Nanobody edits at a helical site on a DUF1320 domain-containing protein

A surface that mixes charged and nonpolar side chains sets a binder two tasks: covering the nonpolar groups, and compensating any charges it strips of water. The largely helical site examined here, on a DUF1320 domain-containing protein from Alphaproteobacteria, poses both, with aspartate, glutamate and lysine interspersed among alanine, methionine and tyrosine. The binder is a 120-residue nanobody. All structures and binding outcomes are computed predictions, with no experimental measurement behind them.

Target sequence: MAYADQSAMEKRFKDLELIELTNQDDPHAATVNAAELQVALDDASAEIDAMLGSRYPVPLNPAPAVIERLCCDIARYLLFSGKAPEEVQKRYDDAHKLLKRMATGDVALGSEVVANNTGPTFQAHPLAFNEKELFS

Starting nanobody: EVQLAESGGGLVEPGGSLRLSCAASGRIDRIIFMGWGRQAPGKQRELVATIVRGGFTFYVDSVKGRFTISRDNAKNTVYLQMNSLKPEDTAVYYCNAAVRRRGGELQKSWGQGTQVTVSS

A model of the two together, with the target as the first chain:
């Protein structure tokens, strides 16, 4: 399950851009290719899990709203087959910088997200929320 | 199915260096990320370093400045250069990857692991 869906992407990005990005082999397409968009969203979610999994049980449930936004920015980047525009690249880079800070504890994910015991502590599990493996 | 093949582990003195390799093989359309985790005796597995499709890298704080992740896209191979090794780096190191297979399926995998021992 991805951290964002087609509706989230459509709220953030122009329809023409999404149609073009999801139909790069068909310049006459008139609608978003939902299957291609879903692949990008799933791949973006895999990147997010890879970066956060050292500190949080992944996949996040519930996922904070900021994670949906980052998923959208990463998915948009992943849809480009060649070099992404500077603005798209910057959003991708900024998403990963923020994810890095979340993974190190410099930025909290919100009060409802319970971090794993990822610091210099032992294998201790102080709450039930830490039962999941740090990796999987 | 995609297979991950790790190599490069071994025994080294403190301050020494090792280079780990992990090659992905099989019916690969594209690699979403590759990276490394490690598990020391009596401890939980932790992520160590990751490189994502766009080239962005992540390192856990304990290895920052000492370890460098890099990749060779032509060979679907990721490397972990480990310098200034410390006894606390002793662990089994596992390659980790998410790969979009030819045919469209996403596969997340861990390798078999390679032992790194840093003994004083």
């Amino acid at each position: 399950m991805a951290y964002a869906d087609q509706s989230a992407m459509e709220k953030r990005f122009k329809d023409l851009e999404l149609i073009e990005l999801t139909n790069q082999d068909d310049p006459h397409a008139a609608t978003v290719n939902a299957a291609e968009l879903q692949v990008a969203l799933d791949d973006a979610s895999a990147e997010i899990d890879a970066m956060l999994g050292s500190r949080y049980p992944v996949p996040l449930n519930p996922a904070p709203a900021v994670i949906e936004r980052l998923c959208c920015d990463i998915a948009r980047y992943l849809l480009f087959s060649g070099k992404a525009p500077e603005e798209v690249q910057k959003r991708y880079d900024d998403a990963h910088k923020l994810l890095k800070r979340m993974a190190t504890g410099d930025v909290a994910l919100g009060s409802e997200v319970v971090a794993n015991n990822t610091g210099p502590t032992f294998q201790a599990h102080p709450l039930a929320f830490n039962e999941k493996e740090l990796f999987s | 199915e995609v297979q991950l093949a790790e190599s490069g582990g071994g025994l080294v003195e403190p301050g020494g260096s090792l280079r780990l390799s992990c090659a992905a093989s099989g019916r690969i359309d594209r690699i979403i990320f590759m990276g490394w985790g490690r598990q020391a005796p009596g401890k939980q597995r932790e992520l160590v370093a990751t490189i994502v499709r766009g080239g962005f890298t992540f390192y856990v704080d304990s290895v920052k400045g000492r370890f460098t992740i890099s990749r060779d896209n032509a060979k679907n191979t990721v490397y972990l250069q480990m310098n200034s090794l410390k006894p606390e780096d002793t662990a089994v190191y596992y390659c980790n990857a998410a790969v979009r297979r030819r045919g469209g399926e996403l596969q997340k995998s861990w390798g078999q692991g390679t032992q790194v021992t840093v003994s004083s």

Residues are numbered sequentially along each chain, without an antibody numbering scheme. Each round edits the parent sequence, meaning the best design so far, and is compared with it.

In the starting model, binder Arg30 in CDR1 and Arg100 in CDR3 form salt bridges with target Asp43. Binder Ile32 also rests against Asp43, and binder Phe33 covers target Ala50. In CDR2, binder Val52, Phe56 and Phe58 lie along a patch that includes target Glu47, Met51, His96, Lys100 and Ala103.

Round 1 introduces p.Leu106Ile in CDR3. Here the edit lowers predicted binding. Binder Leu106 only grazes target Asp43 and Ala46, and the variant has no reliable modelled pose. Moving the side-chain branch closer to the backbone may disturb the loop, but such faint contacts do not explain the loss.

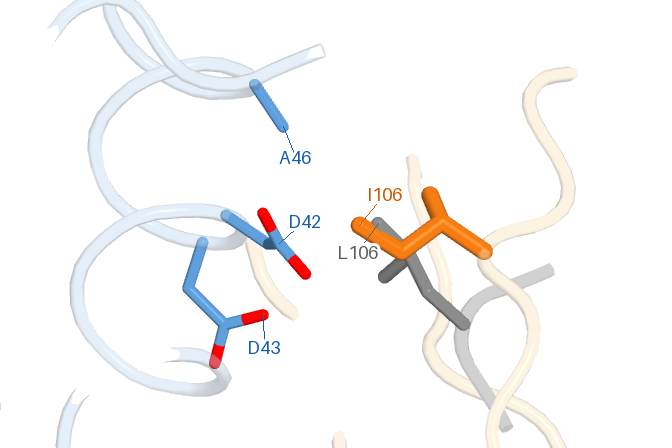
Close-up of p.Leu106Ile near target Asp42, Asp43 and Ala46, with the old side chain gray, the new one orange and target residues blue. These views use one predicted model apiece and draw its polar contacts as dashes; a bond that most other predictions lack is treated as absent in the text.

Round 2 combines p.Phe56Leu + p.Arg100Phe, in CDR2 and CDR3. I'd call the pair a heavy loser for predicted binding. In the parent, binder Phe56 lies against target His96, while binder Arg100 pairs with target Asp43 and both touches target Val39 and hydrogen-bonds to its backbone. The variant cannot be placed with confidence. Leucine offers no flat ring and phenylalanine no charge, so either edit could be responsible.

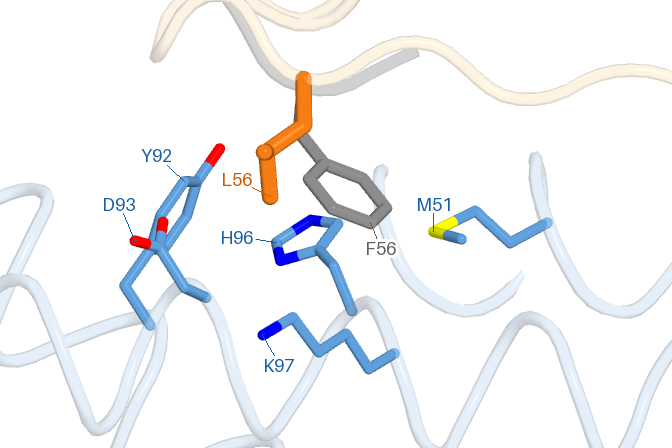
Close-up of p.Phe56Leu, overlaid on the parent pose, with target Met51, Tyr92, Asp93 and His96.

Round 3 tests p.Thr50Gln + p.Leu106Phe, again in CDR2 and CDR3. According to the structural model, the pair greatly decreases binding to the target. Binder Thr50 makes only slight contact with target Ala50, as binder Leu106 does with target Asp43 and Ala46. Both replacements are larger and may crowd the interface, although no dependable pose emerges to show this or to separate their effects.

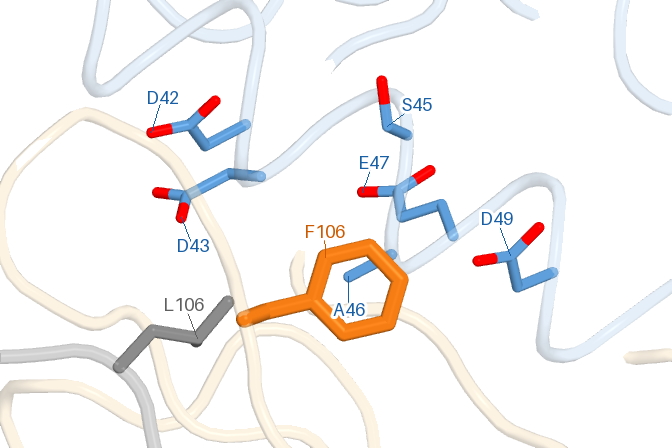
Close-up of p.Leu106Phe, overlaid on the parent pose, with target Asp42, Asp43, Ala46 and Glu47.

Round 4 makes the single edit p.Leu106Trp. It would seem that this leaves predicted affinity for the target much lower. The light contact of binder Leu106 with target Asp43 and Ala46 gives way to an uncertain binding mode. With isoleucine also disfavored, the inference is that leucine's particular shape suits this position, and that added nonpolar bulk beside an acidic surface is no substitute.

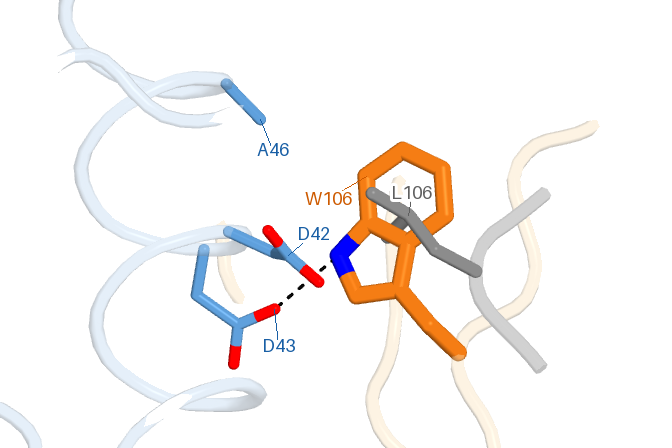
Close-up of p.Leu106Trp with target Asp42, Asp43 and Ala46.

Round 5 places p.Ile32Gln in CDR1. Carrying this edit, the binder is predicted to be impaired in binding relative to the parent sequence. Binder Ile32 rests against target Asp43, whereas the glutamine variant finds no convincing position on the target. An amide could in principle hydrogen-bond to aspartate, but the compact, less flexible isoleucine may matter more for holding the loop in shape.

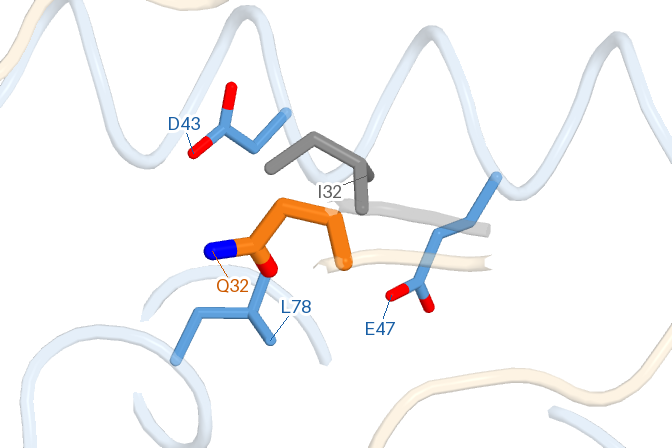
Close-up of p.Ile32Gln with target Asp43, Glu47 and Leu78.

Round 6 introduces p.Thr50Pro at the start of CDR2. Here the edit raises predicted binding. Where threonine only brushes target Ala50, proline sits firmly against it, and the nanobody shifts its position. The small nonpolar ring plausibly suits alanine's methyl group better than a hydroxyl-bearing side chain does, and may also stiffen the backbone. This variant becomes the parent sequence.

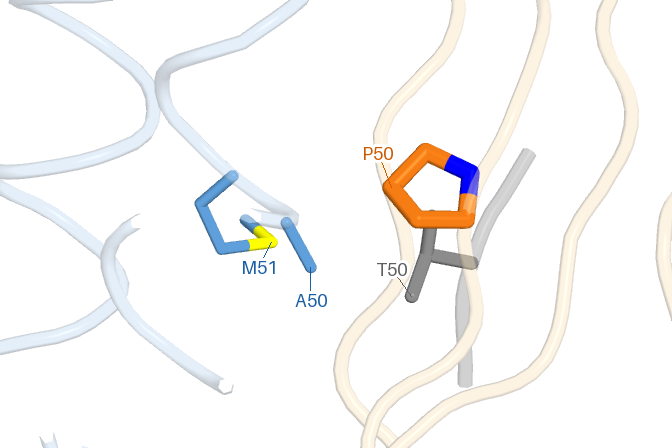
Close-up of p.Thr50Pro with target Ala50 and Met51.

Round 7 tests p.Phe58Ile, further along CDR2. I'd call this edit a winner for predicted binding. In the current parent, binder Phe58 contacts target Met51, Ala103 and Thr104. Isoleucine keeps Met51 and Ala103 and exchanges Thr104 for Lys100, whose long hydrocarbon stem can pack against a nonpolar side chain. The pose adjusts and binder Phe56 gains contact with target Met51, suggesting that the loop settles better around the methionine. The edit is carried forward alongside Pro50.

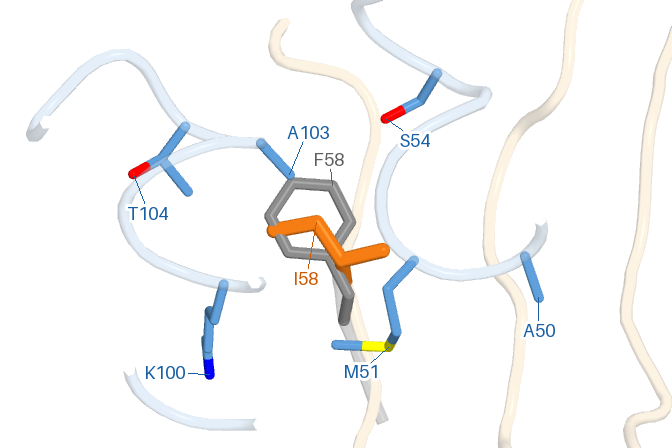
Close-up of p.Phe58Ile with target Met51, Lys100, Ala103 and Thr104.

Round 8 combines p.Ile32Tyr + p.Phe33Ile in CDR1. According to the structural model, the pair sharply decreases binding to the target. Binder Ile32 contacts target Asp43 and Ala46; tyrosine instead lies on target Ser45 and Ala46, hydrogen-bonding to their backbone and to Asp49. Binder residue 33 moves from target Ala50 to Ala46.

The nanobody shifts, bringing binder Val52 onto target Ala46 and binder Phe56 onto target Glu47. However, Val52 leaves target Met51, and binder framework residue Leu47 leaves target Gly53 and Ser54. The new hydrogen bonds apparently do not repay the displaced packing.

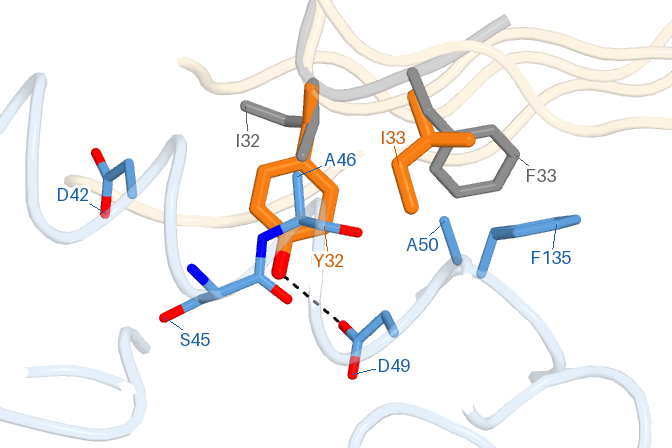
Close-up of p.Ile32Tyr + p.Phe33Ile, with the parent overlaid on the new pose, showing target Ser45, Ala46, Asp49 and Ala50.

Round 9 tests p.Phe33Trp + p.Gly54Val, in CDR1 and CDR2. It would seem that the pair leaves computed affinity lower. Tryptophan keeps the contact of binder Phe33 with target Ala50, and adds packing and a backbone hydrogen bond at target Ala46, which binder Ile32 releases as the pose shifts. Binder Gly54 hydrogen-bonds through its backbone to target Tyr92, but valine makes no lasting contact. That lost bond is a plausible cost, though neither edit is isolated.

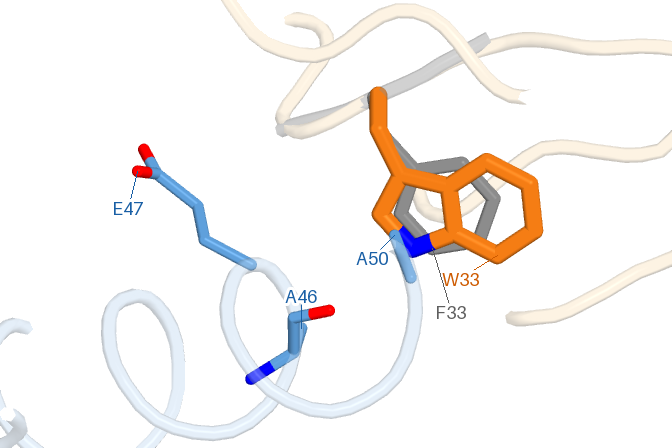
Close-up of p.Phe33Trp with target Ala46, Glu47 and Ala50.

Round 10 introduces p.Arg30Ile + p.Val52Ile, also in CDR1 and CDR2. Carrying both, the binder is predicted to be severely impaired in binding relative to the parent sequence. Binder Ile30 loses arginine's salt bridge with target Asp43 and finds no stable partner. Binder Ile52 touches target Glu47 and Met51 just as valine does. Elsewhere, binder Ile32 gains target Glu47, but binder Leu47, Gly54 and Phe56 lose their contacts with target Ser54, Tyr92 and Met51, respectively. The missing charge and the extra carbon could each contribute.

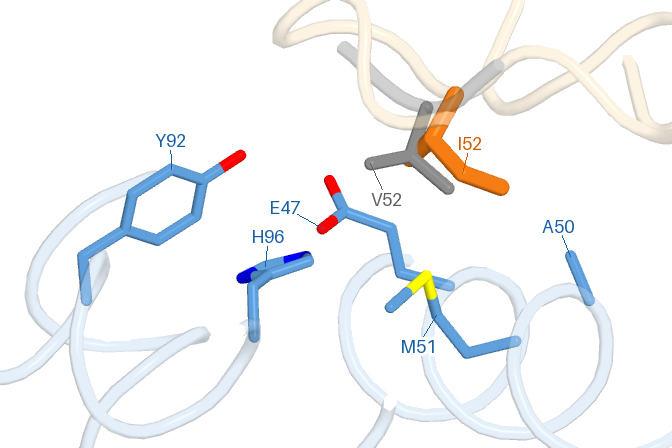
Close-up of p.Val52Ile with target Glu47, Met51, Tyr92 and His96.

Round 11 makes the single edit p.Val52Arg. Here the edit lowers predicted binding steeply. Binder Val52 fits against target Glu47 and Met51, while the arginine variant yields no trustworthy pose. The nearby glutamate might seem a natural partner, but this position probably has too little room for a long charged side chain.

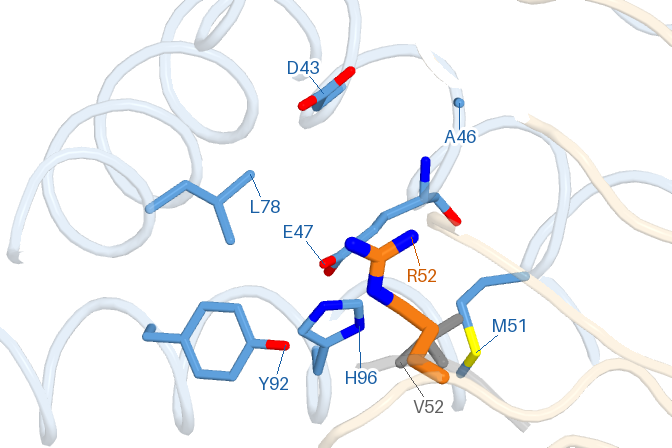
Close-up of p.Val52Arg, overlaid on the parent pose, with target Glu47, Met51, Tyr92 and His96.

Round 12 tests p.Ile58Pro. I'd call this edit a loser for predicted binding. Proline retains isoleucine's contacts with target Met51 and Ala103 but no longer reaches target Lys100. Its shorter reach, or the constraint it puts on the backbone, may account for the decline.

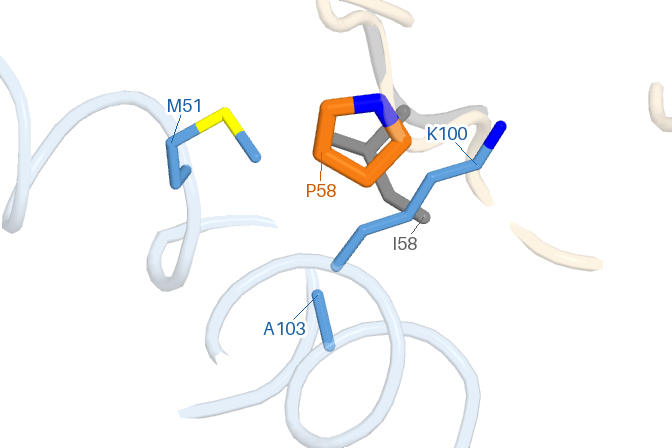
Close-up of p.Ile58Pro, with the parent overlaid on the new pose, showing target Met51, Lys100 and Ala103.

Round 13 introduces p.Phe33Gln. According to the structural model, the edit greatly decreases binding to the target. Binder Phe33 covers target Ala50, and with glutamine the docking becomes unreliable. A flexible side chain ending in an amide is probably a poor partner for an alanine methyl group, which offers no hydrogen bond.

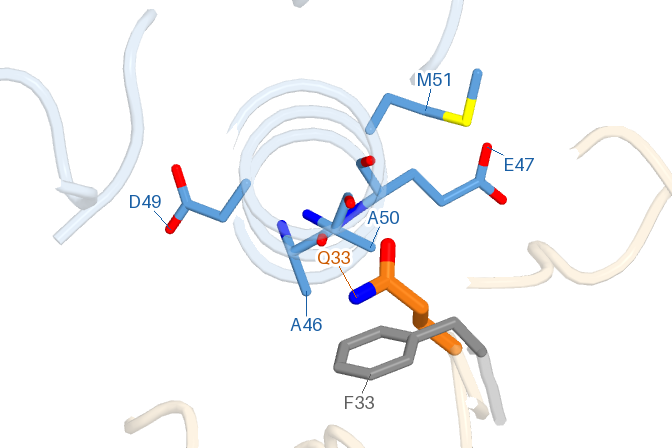
Close-up of p.Phe33Gln, overlaid on the parent pose, with target Ala46, Glu47 and Ala50.

Round 14 places p.Gly54Phe in CDR2. It would seem that this leaves predicted affinity far lower. The ring packs against target Tyr77 and Tyr92, and binder Ile32 gains target Glu47, but the backbone hydrogen bond from binder residue 54 to Tyr92 disappears. Aromatic packing appears to be a poor trade for that bond, and a large side chain may strain a turn built around glycine.

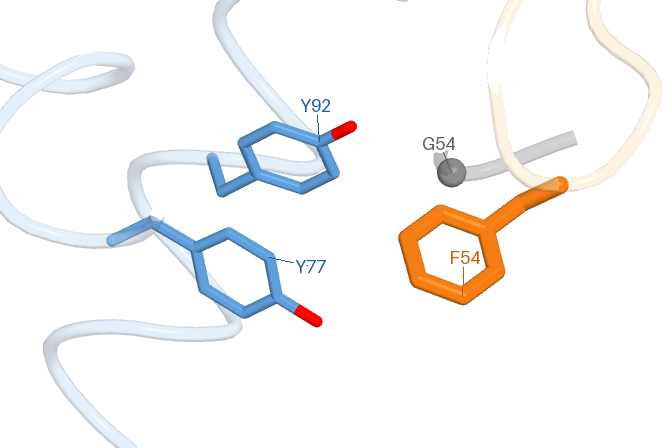
Close-up of p.Gly54Phe with target Tyr77 and Tyr92.

Round 15 combines the CDR2 neighbors p.Phe56Ile + p.Thr57Tyr. Carrying them, the binder is predicted to be strongly impaired in binding relative to the parent sequence. Binder Phe56 now spans target Met51, Tyr92, Asp93 and His96, while binder Thr57 only skims target Met51 and Lys100. No credible pose is found for the variant. As in round 2, removing the Phe56 ring accompanies a large loss, but a second edit again prevents firm attribution.

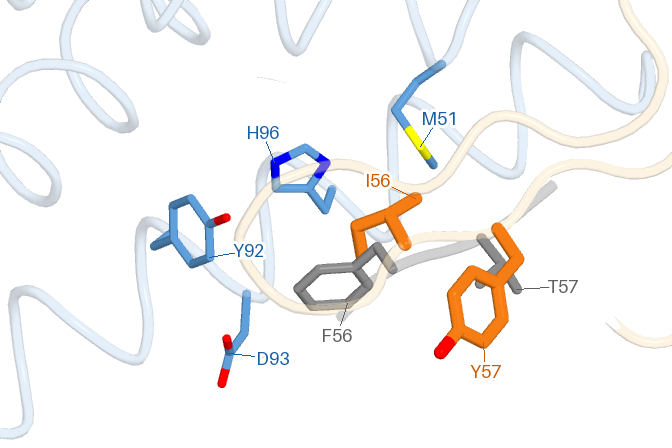
Close-up of p.Phe56Ile + p.Thr57Tyr, overlaid on the parent pose, with target Met51, Tyr92, Asp93 and His96.

Round 16 tests p.Arg53Tyr + p.Ile58Tyr, both in CDR2. Here the pair keeps predicted binding about steady. Binder Arg53 has only marginal contact with target Glu47, Leu78 and Tyr92, whereas tyrosine packs against target Tyr77 and Leu78. Binder Tyr58 keeps target Met51 and Ala103, gives up Lys100 and hydrogen-bonds to target Ser54.

In the shifted pose, binder Arg30 exchanges its salt bridge with target Asp43 for a hydrogen bond to the backbone of target Leu78, and binder Phe56 leaves target Met51. Gains and losses seem to cancel, and the parent sequence is retained.

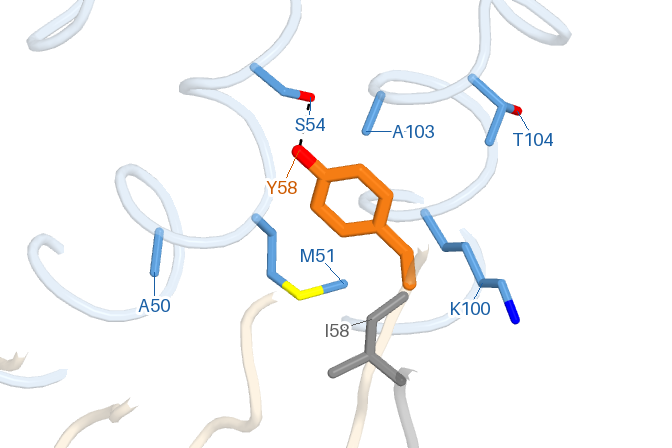
Close-up of p.Ile58Tyr with target Met51, Ser54, Lys100 and Ala103.

Round 17 introduces p.Gly54Lys. I'd call this edit a loser for predicted binding. Lysine lies against target Tyr92 and forms a salt bridge with target Asp93, but glycine's backbone hydrogen bond to Tyr92 is gone. As with valine and phenylalanine, a weaker prediction coincides with the loss of hydrogen bonding to that tyrosine, and the new charge pair apparently does not compensate.

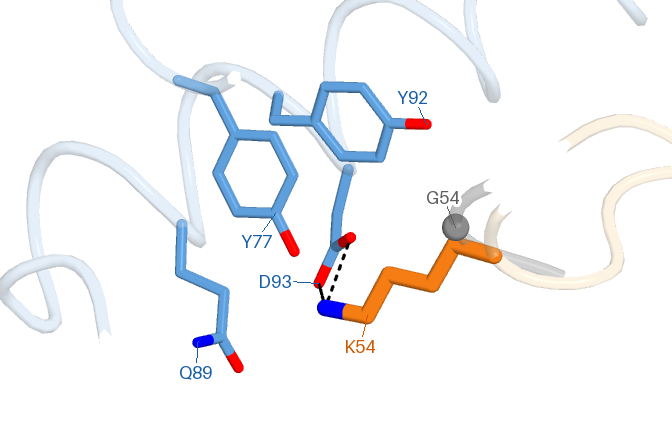
Close-up of p.Gly54Lys with target Tyr77, Gln89, Tyr92 and Asp93.

Round 18 combines p.Phe33Thr + p.Gly54Ser. According to the structural model, the pair increases binding to the target. Binder Thr33 keeps phenylalanine's contact with target Ala50 and adds target Glu47; unlike glutamine, it is compact and carries a methyl group. Binder Ser54 both hydrogen-bonds to target Tyr92 and packs against it, so a polar link survives with little added bulk. Binder Lys108 in CDR3 gains a salt bridge with target Asp49, while binder Ile32 releases target Ala46. Neither edit is tested alone, so the credit belongs to the pair, and both are kept.

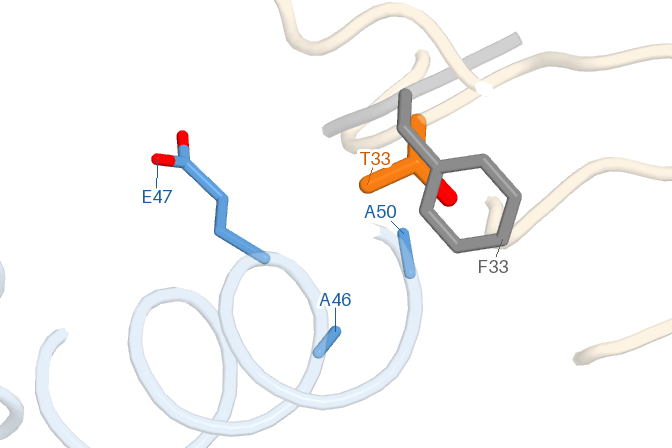
Close-up of p.Phe33Thr with target Ala46, Glu47 and Ala50.

The best design overall carries p.Phe33Thr + p.Thr50Pro + p.Gly54Ser + p.Phe58Ile. Its predicted binding is far better than that of the starting nanobody, and its interface is modelled with confidence.

Final nanobody: EVQLAESGGGLVEPGGSLRLSCAASGRIDRIITMGWGRQAPGKQRELVAPIVRSGFTIYVDSVKGRFTISRDNAKNTVYLQMNSLKPEDTAVYYCNAAVRRRGGELQKSWGQGTQVTVSS

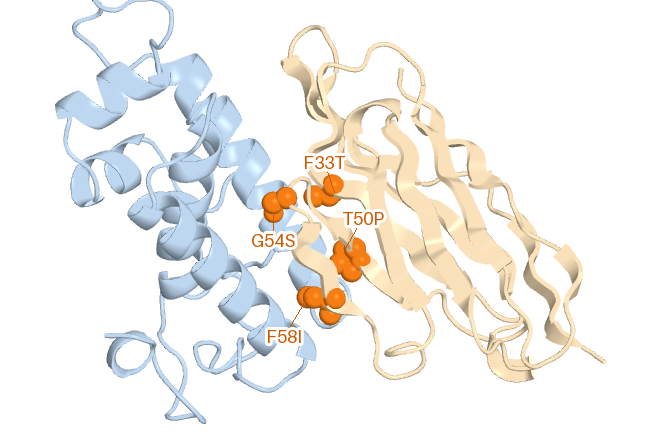
The final complex, with the target pale blue, the binder pale orange and side chains that differ from the start shown as orange spheres.

For this target, the predictions favor compact side chains over the patch around Ala50 and Met51. Binder Pro50 and Thr33 meet target Ala50, while binder Val52 and Ile58 contact target Met51, with Ile58 extending to Lys100 and Ala103. A broad ring appears to suit binder position 56, where phenylalanine spans target Met51, Tyr92, Asp93 and His96, although it is never replaced on its own. At binder position 54, the favored residues are small and hydrogen-bond to target Tyr92, as glycine and serine do.

The acidic part of the site is met by positive charges, with binder Arg30 and Arg100 on target Asp43 and binder Lys108 on target Asp49. Binder Ile32 packs against target Asp43, and framework Leu47 covers target Gly53 and Ser54. The predictions disfavor glutamine at binder positions 32 and 33, arginine at 52, large side chains at 54, proline at 58 and the tested replacements of Leu106. They also argue against gaining a hydrogen bond or salt bridge at the cost of the existing fit.